# Designing a minibinder against a bacterial radical SAM enzyme

One arginine on a loop of the target met three acidic side chains of the starting binder. It belonged to a bacterial radical SAM enzyme of the MoaA/NifB/PqqE/SkfB family, and the binder was a helical protein of 85 residues. Nothing here was measured: all structures and binding effects were computational predictions.

Target sequence: MNLSILYRGPLASCNYDCPYCPFAKRHDPPELLRADRDALARFTDWVEATADVRLSVLFTPWGEGLTRSWYRDAMVRLSHLAHVDRVAIQTNLAARPDWLAEADPATVALWTTYHPGQVTRERFLARCDRLRELGVRFSVGVVGLPEHLAEARALRAALPDEVYLWVNAAEGHRYDAEQEAVWTALDPLFGYSVRPHLSLGRPCHAGETAVSVNGDGTVRRCHFVAKPIGNLYDGSWRAALTPRVCPNAVCDCHIGYVHLKPLGLREVFAGGLLERIPAGWPERYR

Starting binder: MTKEEKFEFLRSLHKDYLKWFGDDVEKYLNEESDKLIKKFVEAIDDEDDFDEAKNKLEEAYADNPNKSASDILKEYPLKYLEEKK

The predicted pose of the binder on its target:
């Protein structure tokens, strides 16, 4: 049995102050940091103990997880478990990546985002160079705001062709055909980010082979359906994994729509789903 | 970040931690704490080293709920600088 887990603890703090970010806070109280650390330790222990399942993990904290030693330590530890296929995290890549020398590069991966105005392009690219030296798989992306276009083009020009650059449609921004074409020239999969995905009644991997888990072990089918289906720590999660159709009219999640079965996006990404690297990149997209 | 921006960031951080620990902000956000913060900022020129040091300071506050925020500020920058050597 294979299971993908999107893990989100209570951590909300981020080292950046992006105007378009709906989640991040500059500081978390010490109690929240302790709760996040303890929750992650419990989750990591659970993953290690659940050796009868092939597990893949994407860390999706509200804030920037790689500023916290316990996320770095968890990723290293999980990367060496024989039953863990992938451990990835969404990150702004501000933390030096040298800690990844201790991780298994076949298992760890980074879903990175470049934030113009929060870091220089040169500094971000130096991080990407370090990841390549360490043999770590990663993708790079930007939020598709008009004011980011020049930086996105400069980033694409400076990155090696083998590094996939993705573009997320900005929340609340409307794209006409010309705007969509401009961003699609950078990311051939941008159309999936722009479109509303009609999801009501459609079969989805969410709740069957992919789930979300929060810090107290509560299992939901995805981050966008609030109804719990079980809990990791009382074992009820096992009986909860079943083929499901989506209850939401539209799938608005940048991460979640990849699990809608009619879109076939698991085939597009194959083993690169959690780090957001399309299969056969760049050769199949030439 | 300039040294002035680093100082103001750490001063704001210490102010928040004094509040969260229930310490008297007016008493303990003072010349002594400012001097310690300034010494910390001046000892660390590299941007990545500063980011790591501030992240470790935040974790020291989380890891030491039975110490005062002022004691953590006194101890931790010195421990960090010793470990870097």
């Amino acid at each position: 049995m294979n299971l993908s887990i999107l893990y989100r603890g209570p951590l909300a703090s981020c080292n950046y102050d992006c105007p378009y970010c709906p989640f991040a806070k500059r500081h978390d109280p010490p109690e929240l940091l302790r709760a996040d650390r303890d929750a992650l330790a419990r989750f990591t222990d659970w993953v290690e103990a659940t050796a009868d399942v092939r597990l893949s993990v994407l860390f999706t904290p509200w804030g920037e997880g790689l500023t916290r030693s316990w996320y770095r330590d968890a990723m290293v530890r999980l990367s060496h478990l024989a039953h863990v296929d992938r451990v990835a995290i969404q990150t702004n890549l501000a933390a030096r990546p040298d800690w990844l020398a201790e991780a298994d590069p076949a298992t760890v991966a980074l879903w990175t985002t470049y934030h113009p105005g929060q870091v220089t392009r040169e500094r971000f690219l130096a991080r990407c160079d370090r990841l390549r030296e360490l043999g770590v798989r990663f993708s790079v992306g930007v939020v598709g705001l008009p004011e980011h276009l020049a930086e996105a083009r400069a980033l694409r020009a400076a990155l090696p062709d083998e590094v996939y650059l993705w573009v997320n449609a900005a929340e609340g921004h409307r794209y006409d055909a010309e705007q969509e074409a401009v961003w699609t020239a950078l990311d051939p999969l941008f159309g999936y980010s722009v479109r509303p995905h009609l999801s009501l009644g459609r079969p989805c991997h969410a709740g069957e082979t992919a789930v979300s888990v929060n810090g107290d072990g509560t299992v939901r089918r995805c981050h966008f359906v609030a109804k719990p289906i079980g809990n990791l720590y009382d074992g009820s999660w096992r009986a909860a994994l079943t083929p499901r159709v989506c209850p939401n009219a539209v799938c608005d999640c940048h991460i979640g729509y990849v699990h809608l079965k009619p879109l076939g996006l698991r085939e597009v990404f194959a083993g690169g789903l959690l780090e957001r690297i399309p299969a056969g990149w760049p050769e199949r997209y030439r | 970040m300039t040294k002035e921006e680093k100082f103001e960031f750490l001063r704001s951080l210490h102010k928040d931690y004094l509040k969260w620990f229930g310490d008297d902000v007016e008493k303990y956000l003072n010349e002594e704490s400012d001097k310690l913060i300034k010494k910390f900022v001046e000892a660390i020129d590299d941007e990545d080293d500063f980011d790591e040091a501030k992240n470790k300071l935040e974790e020291a506050y989380a890891d030491n709920p039975n110490k005062s925020a002022s004691d953590i500020l006194k101890e931790y920058p010195l421990k960090y600088l010793e470990e870097k050597k």

That arginine was Arg96. Binder helix 3 also reached the target's Arg37, Arg68, Arg123 and Arg127, while helix 1 lay against the target loop from His27 to Pro30. Each mutant was compared with the parent sequence, meaning the best design up to that point.

## 1. W20E and K74L

The binder's Trp20, in helix 1, covered target residues His27 through Pro30; Lys74, in helix 4, had no steady contact. The computed effect of W20E with K74L was negative for binding.

Glu20 touched only Pro30 and sat near the target's Glu31, Leu74 made no lasting contact, and binder Phe9 left His27. Lost aromatic packing and charge repulsion probably contributed.

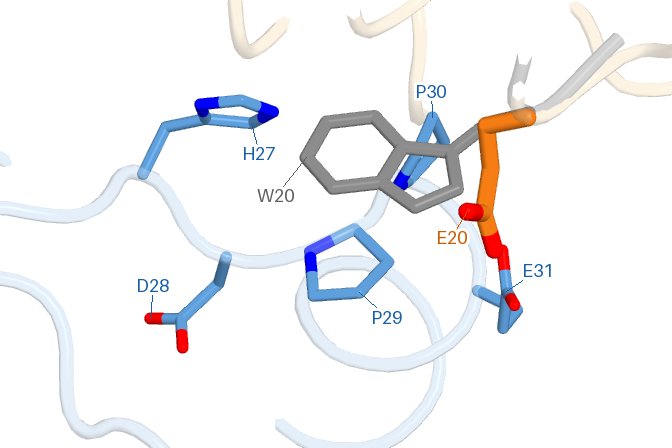
W20E beside target His27 through Glu31, with the old side chain gray, the new one orange and target residues blue. These views use one predicted model apiece and draw its polar contacts as dashes; the text counts only contacts that most of the models share.

## 2. D48W

Asp48, in binder helix 3, lay against target Arg96 and formed salt bridges with Arg123 and Arg127. D48W was flagged in the predictions as probably far looser than the parent sequence.

No reliable bound arrangement emerged. A bulky, neutral indole presumably could not replace a small carboxylate among three arginines.

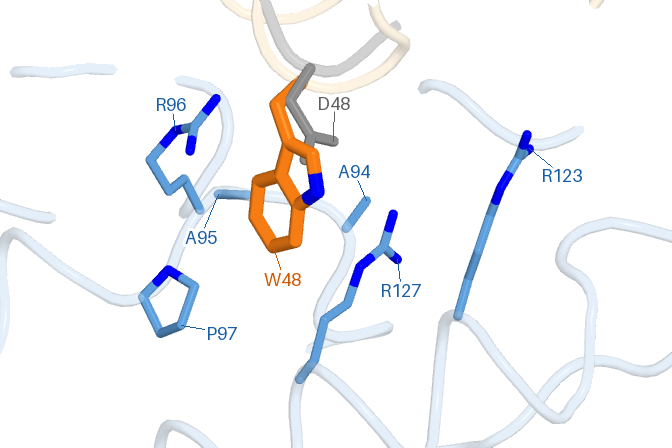
D48W near target Arg96, Arg123 and Arg127.

## 3. F9I and E58D

The binder's Phe9 rested on target His27, and Glu58 formed a salt bridge with Arg68. One would have expected the F9I/E58D mutant to bind much more weakly than the parent sequence.

The complex could not be modelled with confidence. Aspartate may have been too short for Arg68, but its effect was inseparable from that of Ile9.

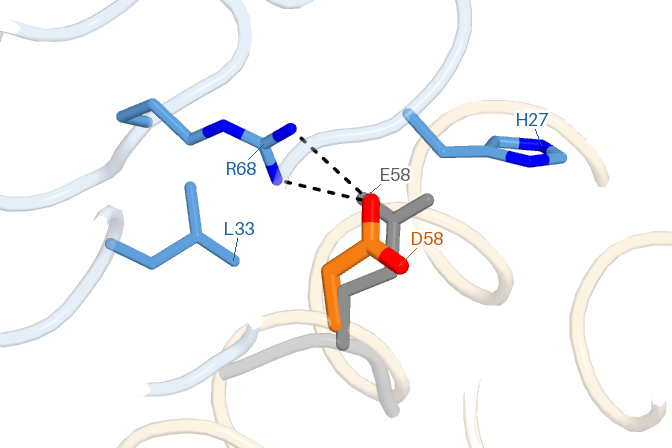
E58D with target His27, Leu33 and Arg68.

## 4. E59D

Binder Glu59 paired with target Arg68, hydrogen-bonded to the side chain and backbone of Ser69, and leaned on Trp70. Computed against the parent sequence, E59D was strongly negative for binding.

Asp59 nevertheless kept all those interactions, and only the distant Phe9 contact with His27 disappeared. The shorter side chain may have strained the binder's placement, but the contacts did not explain so large a loss.

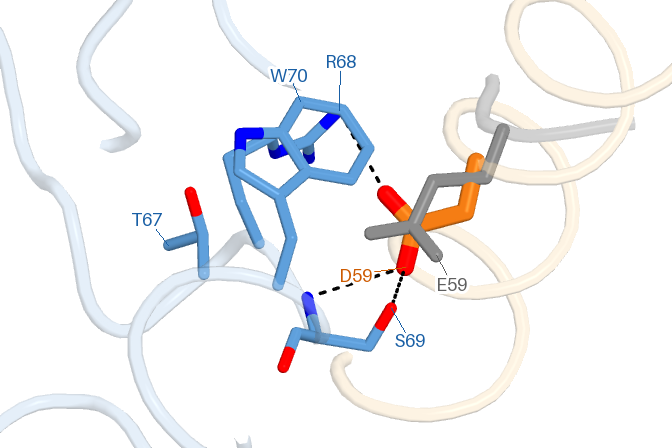
E59D beside target Arg68, Ser69 and Trp70.

## 5. D49M, E52Y, E59Y and D63E

These four substitutions fell in binder helix 3, where Asp49 and Glu52 paired with target Arg96, Glu59 with Arg68, and Asp63 with Arg37. The mutant was flagged with a predicted grip far looser than that of the parent sequence.

Its position on the target was uncertain. Removing three carboxylates from a face that met arginines was a plausible cause, though no single substitution could be blamed.

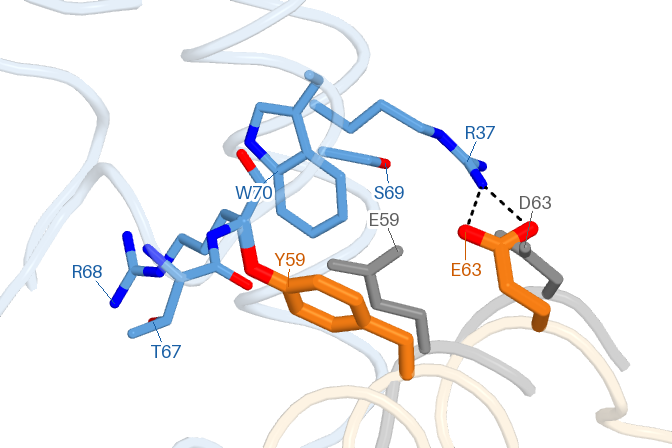
E59Y and D63E with target Arg37, Arg68, Ser69 and Trp70.

## 6. E47L and P65K

Binder Glu47 grazed target Arg123, and Pro65, in a loop, rested on Arg34. With E47L and P65K, much weaker binding was expected.

Leu47 packed against Arg123 and Lys65 against Arg34, but the Asp49–Arg96 and Glu59–Arg68 salt bridges vanished, as did the Phe9 contact with His27. Making the binder less negative may have suited this basic surface poorly.

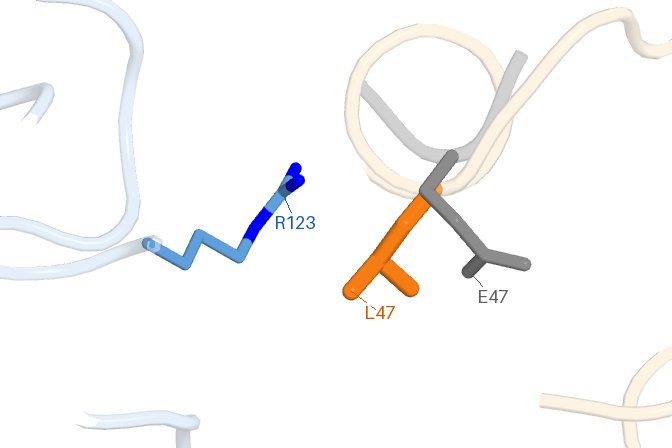
E47L beside target Arg123.

## 7. D46K, E59D, Y61V and P65E

The binder's Asp46 lightly brushed target Arg96, and Tyr61 skimmed Pro30 and Arg34. Glu59 engaged Arg68 through Trp70, while Pro65 lay on Arg34. Together, the four substitutions were computed to be strongly negative for binding.

No dependable complex resulted. E59D had already done badly alone, so the other three could not be judged.

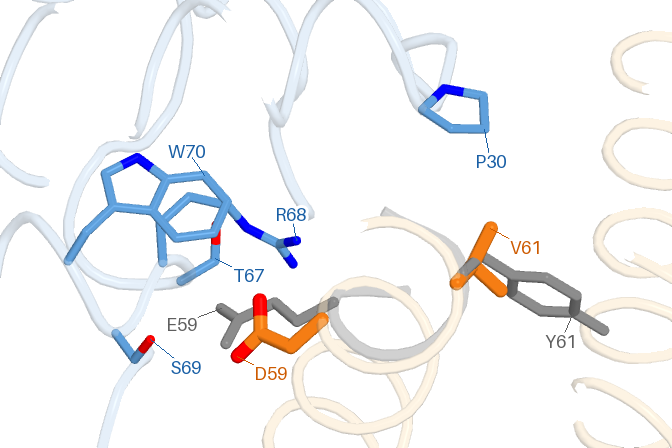
E59D and Y61V, laid onto the earlier design's pose, with target Pro30, Arg68, Ser69 and Trp70.

## 8. A62G

Ala62, late in binder helix 3, touched target Leu33 and made a backbone hydrogen bond to Arg34. The predictions flagged A62G as probably much looser than the parent sequence.

The mutant found no convincing placement. Glycine removed the methyl group facing Leu33, and its flexibility probably also unsettled the helix that positioned the hydrogen bond.

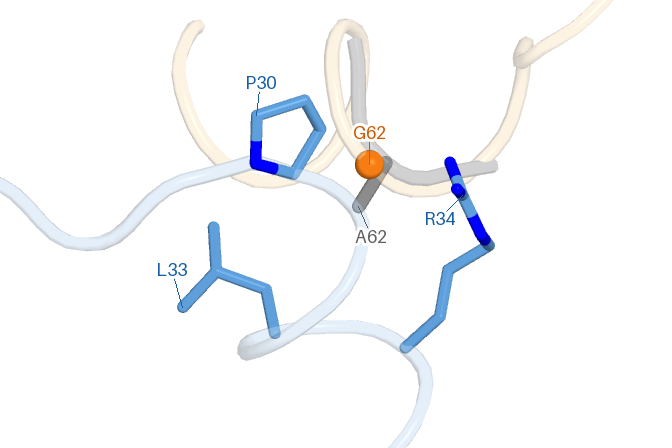
A62G near target Pro30, Leu33 and Arg34.

## 9. W20F, D51F, E58Q and L73F

Binder Trp20 covered the target's His27 loop and Glu58 paired with Arg68, whereas Asp51 and Leu73 had no stable partners on the target. One would have expected this mutant to bind more tightly, and it became the parent sequence.

Phe20 still covered Asp28 through Pro30, Gln58 hydrogen-bonded to Arg68, and Phe73 stayed off the interface. Phe51 settled against target Asn15, Thr67, Ala94 and Ala95. Filling this unused patch with a ring was an attractive explanation, although the substitution was not isolated.

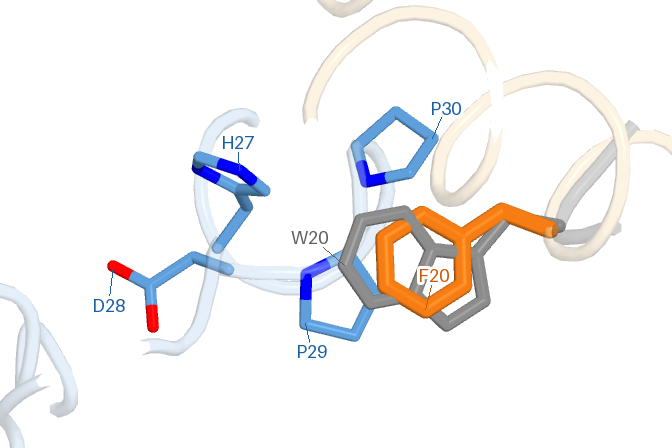
W20F against target His27, Asp28, Pro29 and Pro30.

## 10. D48M and E52W

The binder's Asp48 bridged target Arg123 and Arg127, and Glu52 paired with Arg96. The computed outcome of D48M with E52W was sharply negative for binding.

The model gave no trustworthy complex. As with D48W, the likely problem was leaving clustered arginines without their acidic partners.

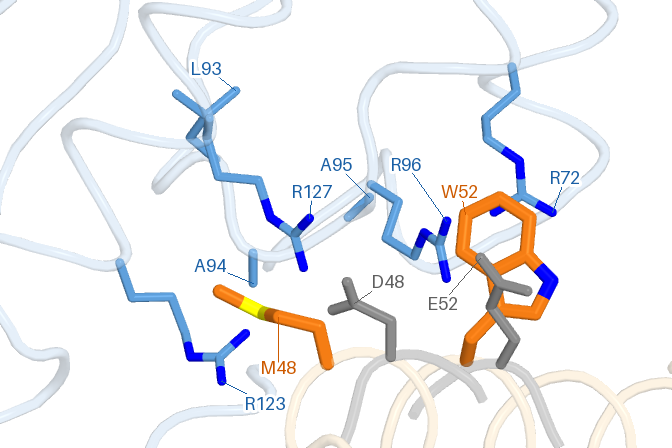
D48M and E52W near target Arg96, Arg123 and Arg127.

## 11. L13Q, V25I, F51L and Y61V

Binder Leu13 lay on target His27, loop residue Val25 had no steady contact, Phe51 filled the patch by Ala94, and Tyr61 skimmed Pro30 and Arg34. This combination was flagged for far looser predicted binding than the parent sequence.

Gln13 kept His27, Ile25 stayed clear, and Val61 packed on Pro30. Leu51 lost the whole patch and merely grazed Arg123, while contacts with target Asp28 and Arg68 also thinned. This suggested, without proving, that the larger ring mattered at position 51.

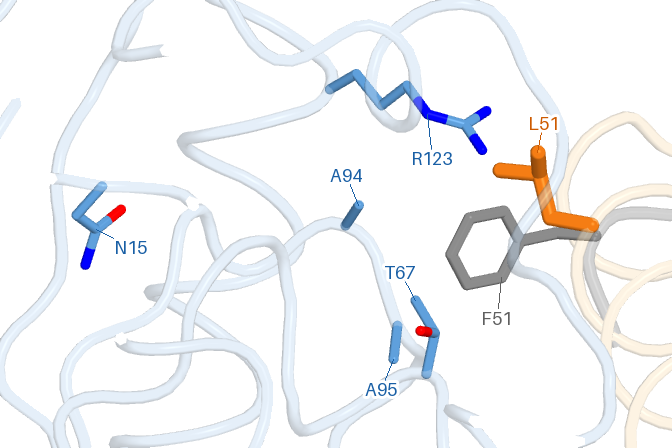
F51L with target Asn15, Thr67, Ala94, Ala95 and Arg123.

## 12. D48G and Q58F

Binder Asp48 sat among target Arg96, Arg123 and Arg127, and Gln58 hydrogen-bonded to Arg68. The D48G/Q58F mutant was expected to bind far more weakly.

Its docking remained unresolved. Q58F confounded the comparison, but poor results with both large and tiny replacements at position 48 pointed to lost charge rather than crowding alone.

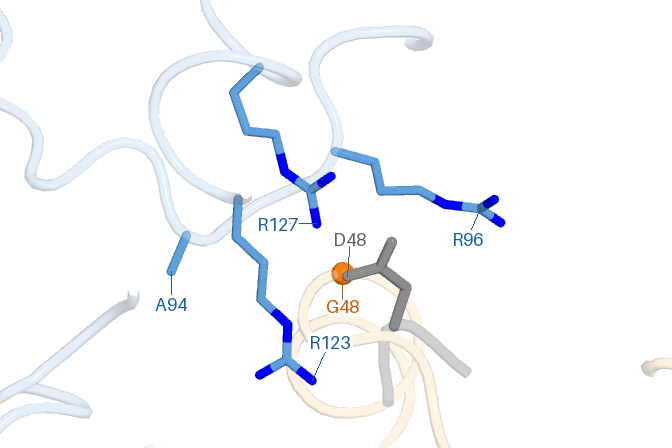
D48G near target Arg96, Arg123 and Arg127.

## 13. A60V

Ala60, in binder helix 3, made no lasting contact with the target. Computed against the parent sequence, A60V was positive for binding, and it was carried forward.

Val60 did not reach the target either, but binder Asn55 gained a backbone hydrogen bond to Arg68. The effect was presumably indirect, perhaps through packing within the binder that adjusted the helix.

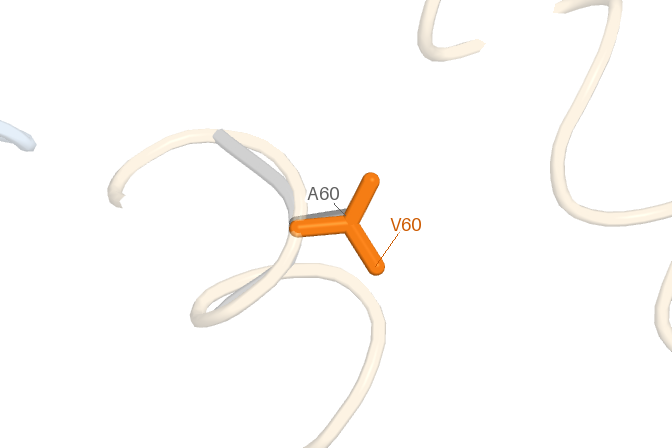
A60V, with no target residue close enough to be drawn.

## 14. E52R

The binder's Glu52 formed a salt bridge with target Arg96. E52R was flagged in the predictions as probably far looser than the parent sequence.

No clear binding mode remained. Reversing the charge most likely turned attraction to Arg96 into repulsion.

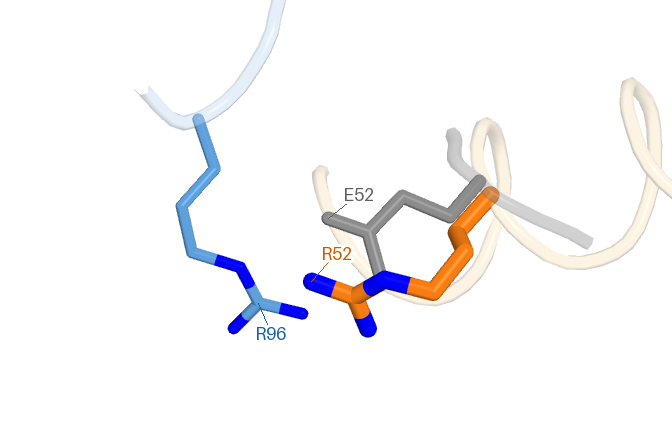
E52R, laid onto the earlier design's pose, beside target Arg96.

## 15. Y17F and E52D

Binder Tyr17 rested on target Pro30 and hydrogen-bonded to the Asp28 backbone, while Glu52 paired with Arg96. One would have expected Y17F with E52D to bind about as tightly as the parent sequence, which was retained.

Phe17 lost the hydrogen bond but packed against His27 and Pro30. Asp52 kept the salt bridge, and Asp48 gained a backbone hydrogen bond to Arg96. Charge apparently mattered more than length at position 52, although opposing effects could have cancelled.

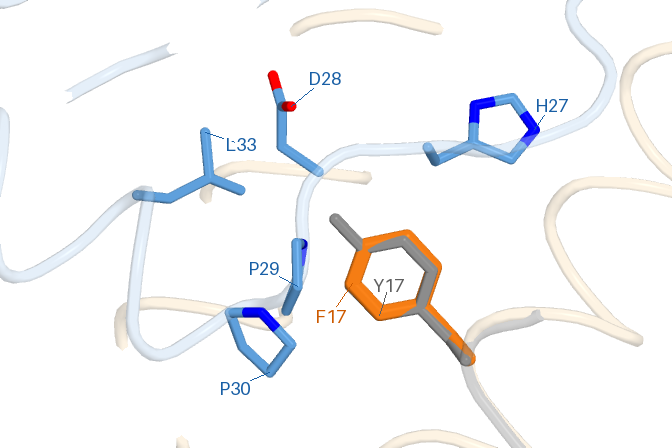
Y17F with target His27, Asp28, Pro30 and Leu33.

## 16. F9E and Y76F

Binder Phe9 lay against target His27; Tyr76, in helix 4, had no steady contact. The computed effect of F9E with Y76F was positive for binding, and both substitutions were kept.

Glu9 formed a salt bridge with target Lys25, while Phe76 stayed off the interface. The new ion pair may have outweighed both the lost ring contact and the approach of binder Lys84 to the like-charged Arg96, but neither substitution was tested alone.

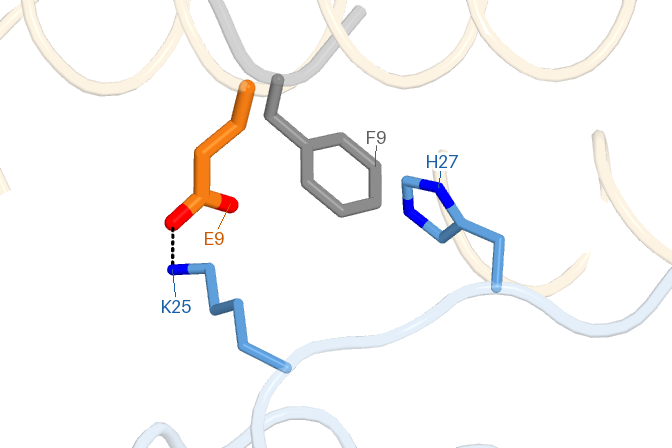
F9E near target Lys25 and His27.

## The best design

Mutant 16 was the best overall, carrying F9E, W20F, D51F, E58Q, A60V, L73F and Y76F. It had a confidently modelled interface and was predicted to bind far better than the starting design.

Final binder: MTKEEKFEELRSLHKDYLKFFGDDVEKYLNEESDKLIKKFVEAIDDEDDFFEAKNKLQEVYADNPNKSASDIFKEFPLKYLEEKK

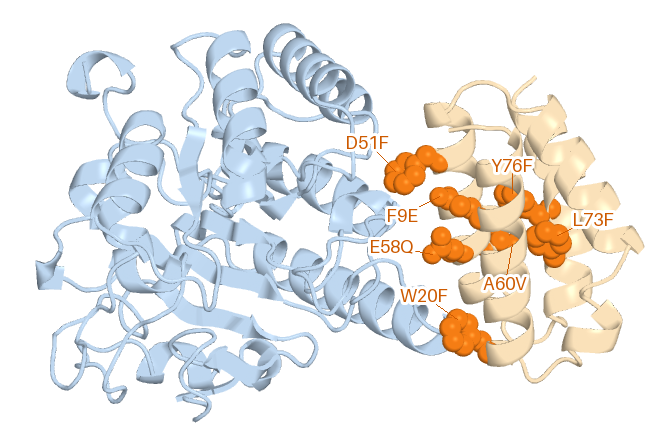
The final complex, with the target pale blue, the binder pale orange and side chains that differ from the start as orange spheres.

## What the target wanted from a binder

The predictions favored an acidic helix 3 facing the target's arginines: Asp48 for Arg123 and Arg127, an acid at position 52 for Arg96, and full-length Glu59 for Arg68 and Ser69. Asp46, Asp49 and Asp63 added salt bridges but were never varied alone. Position 58 accepted neutral, polar glutamine.

They also favored nonpolar packing beside those charges, with Ala62 against target Leu33 and, less certainly, Phe51 by Ala94 and Ala95. In helix 1, the best design placed aromatic rings at positions 17, 20 and 21 over the loop ending at Pro30, and glutamate at position 9 beside Lys25. Val60 helped from outside the interface.

The predictions argued against removing the charge at position 48, reversing it at 52, shortening Glu59, placing glycine at 62 and, more tentatively, putting an acid at 20 near the target's Glu31.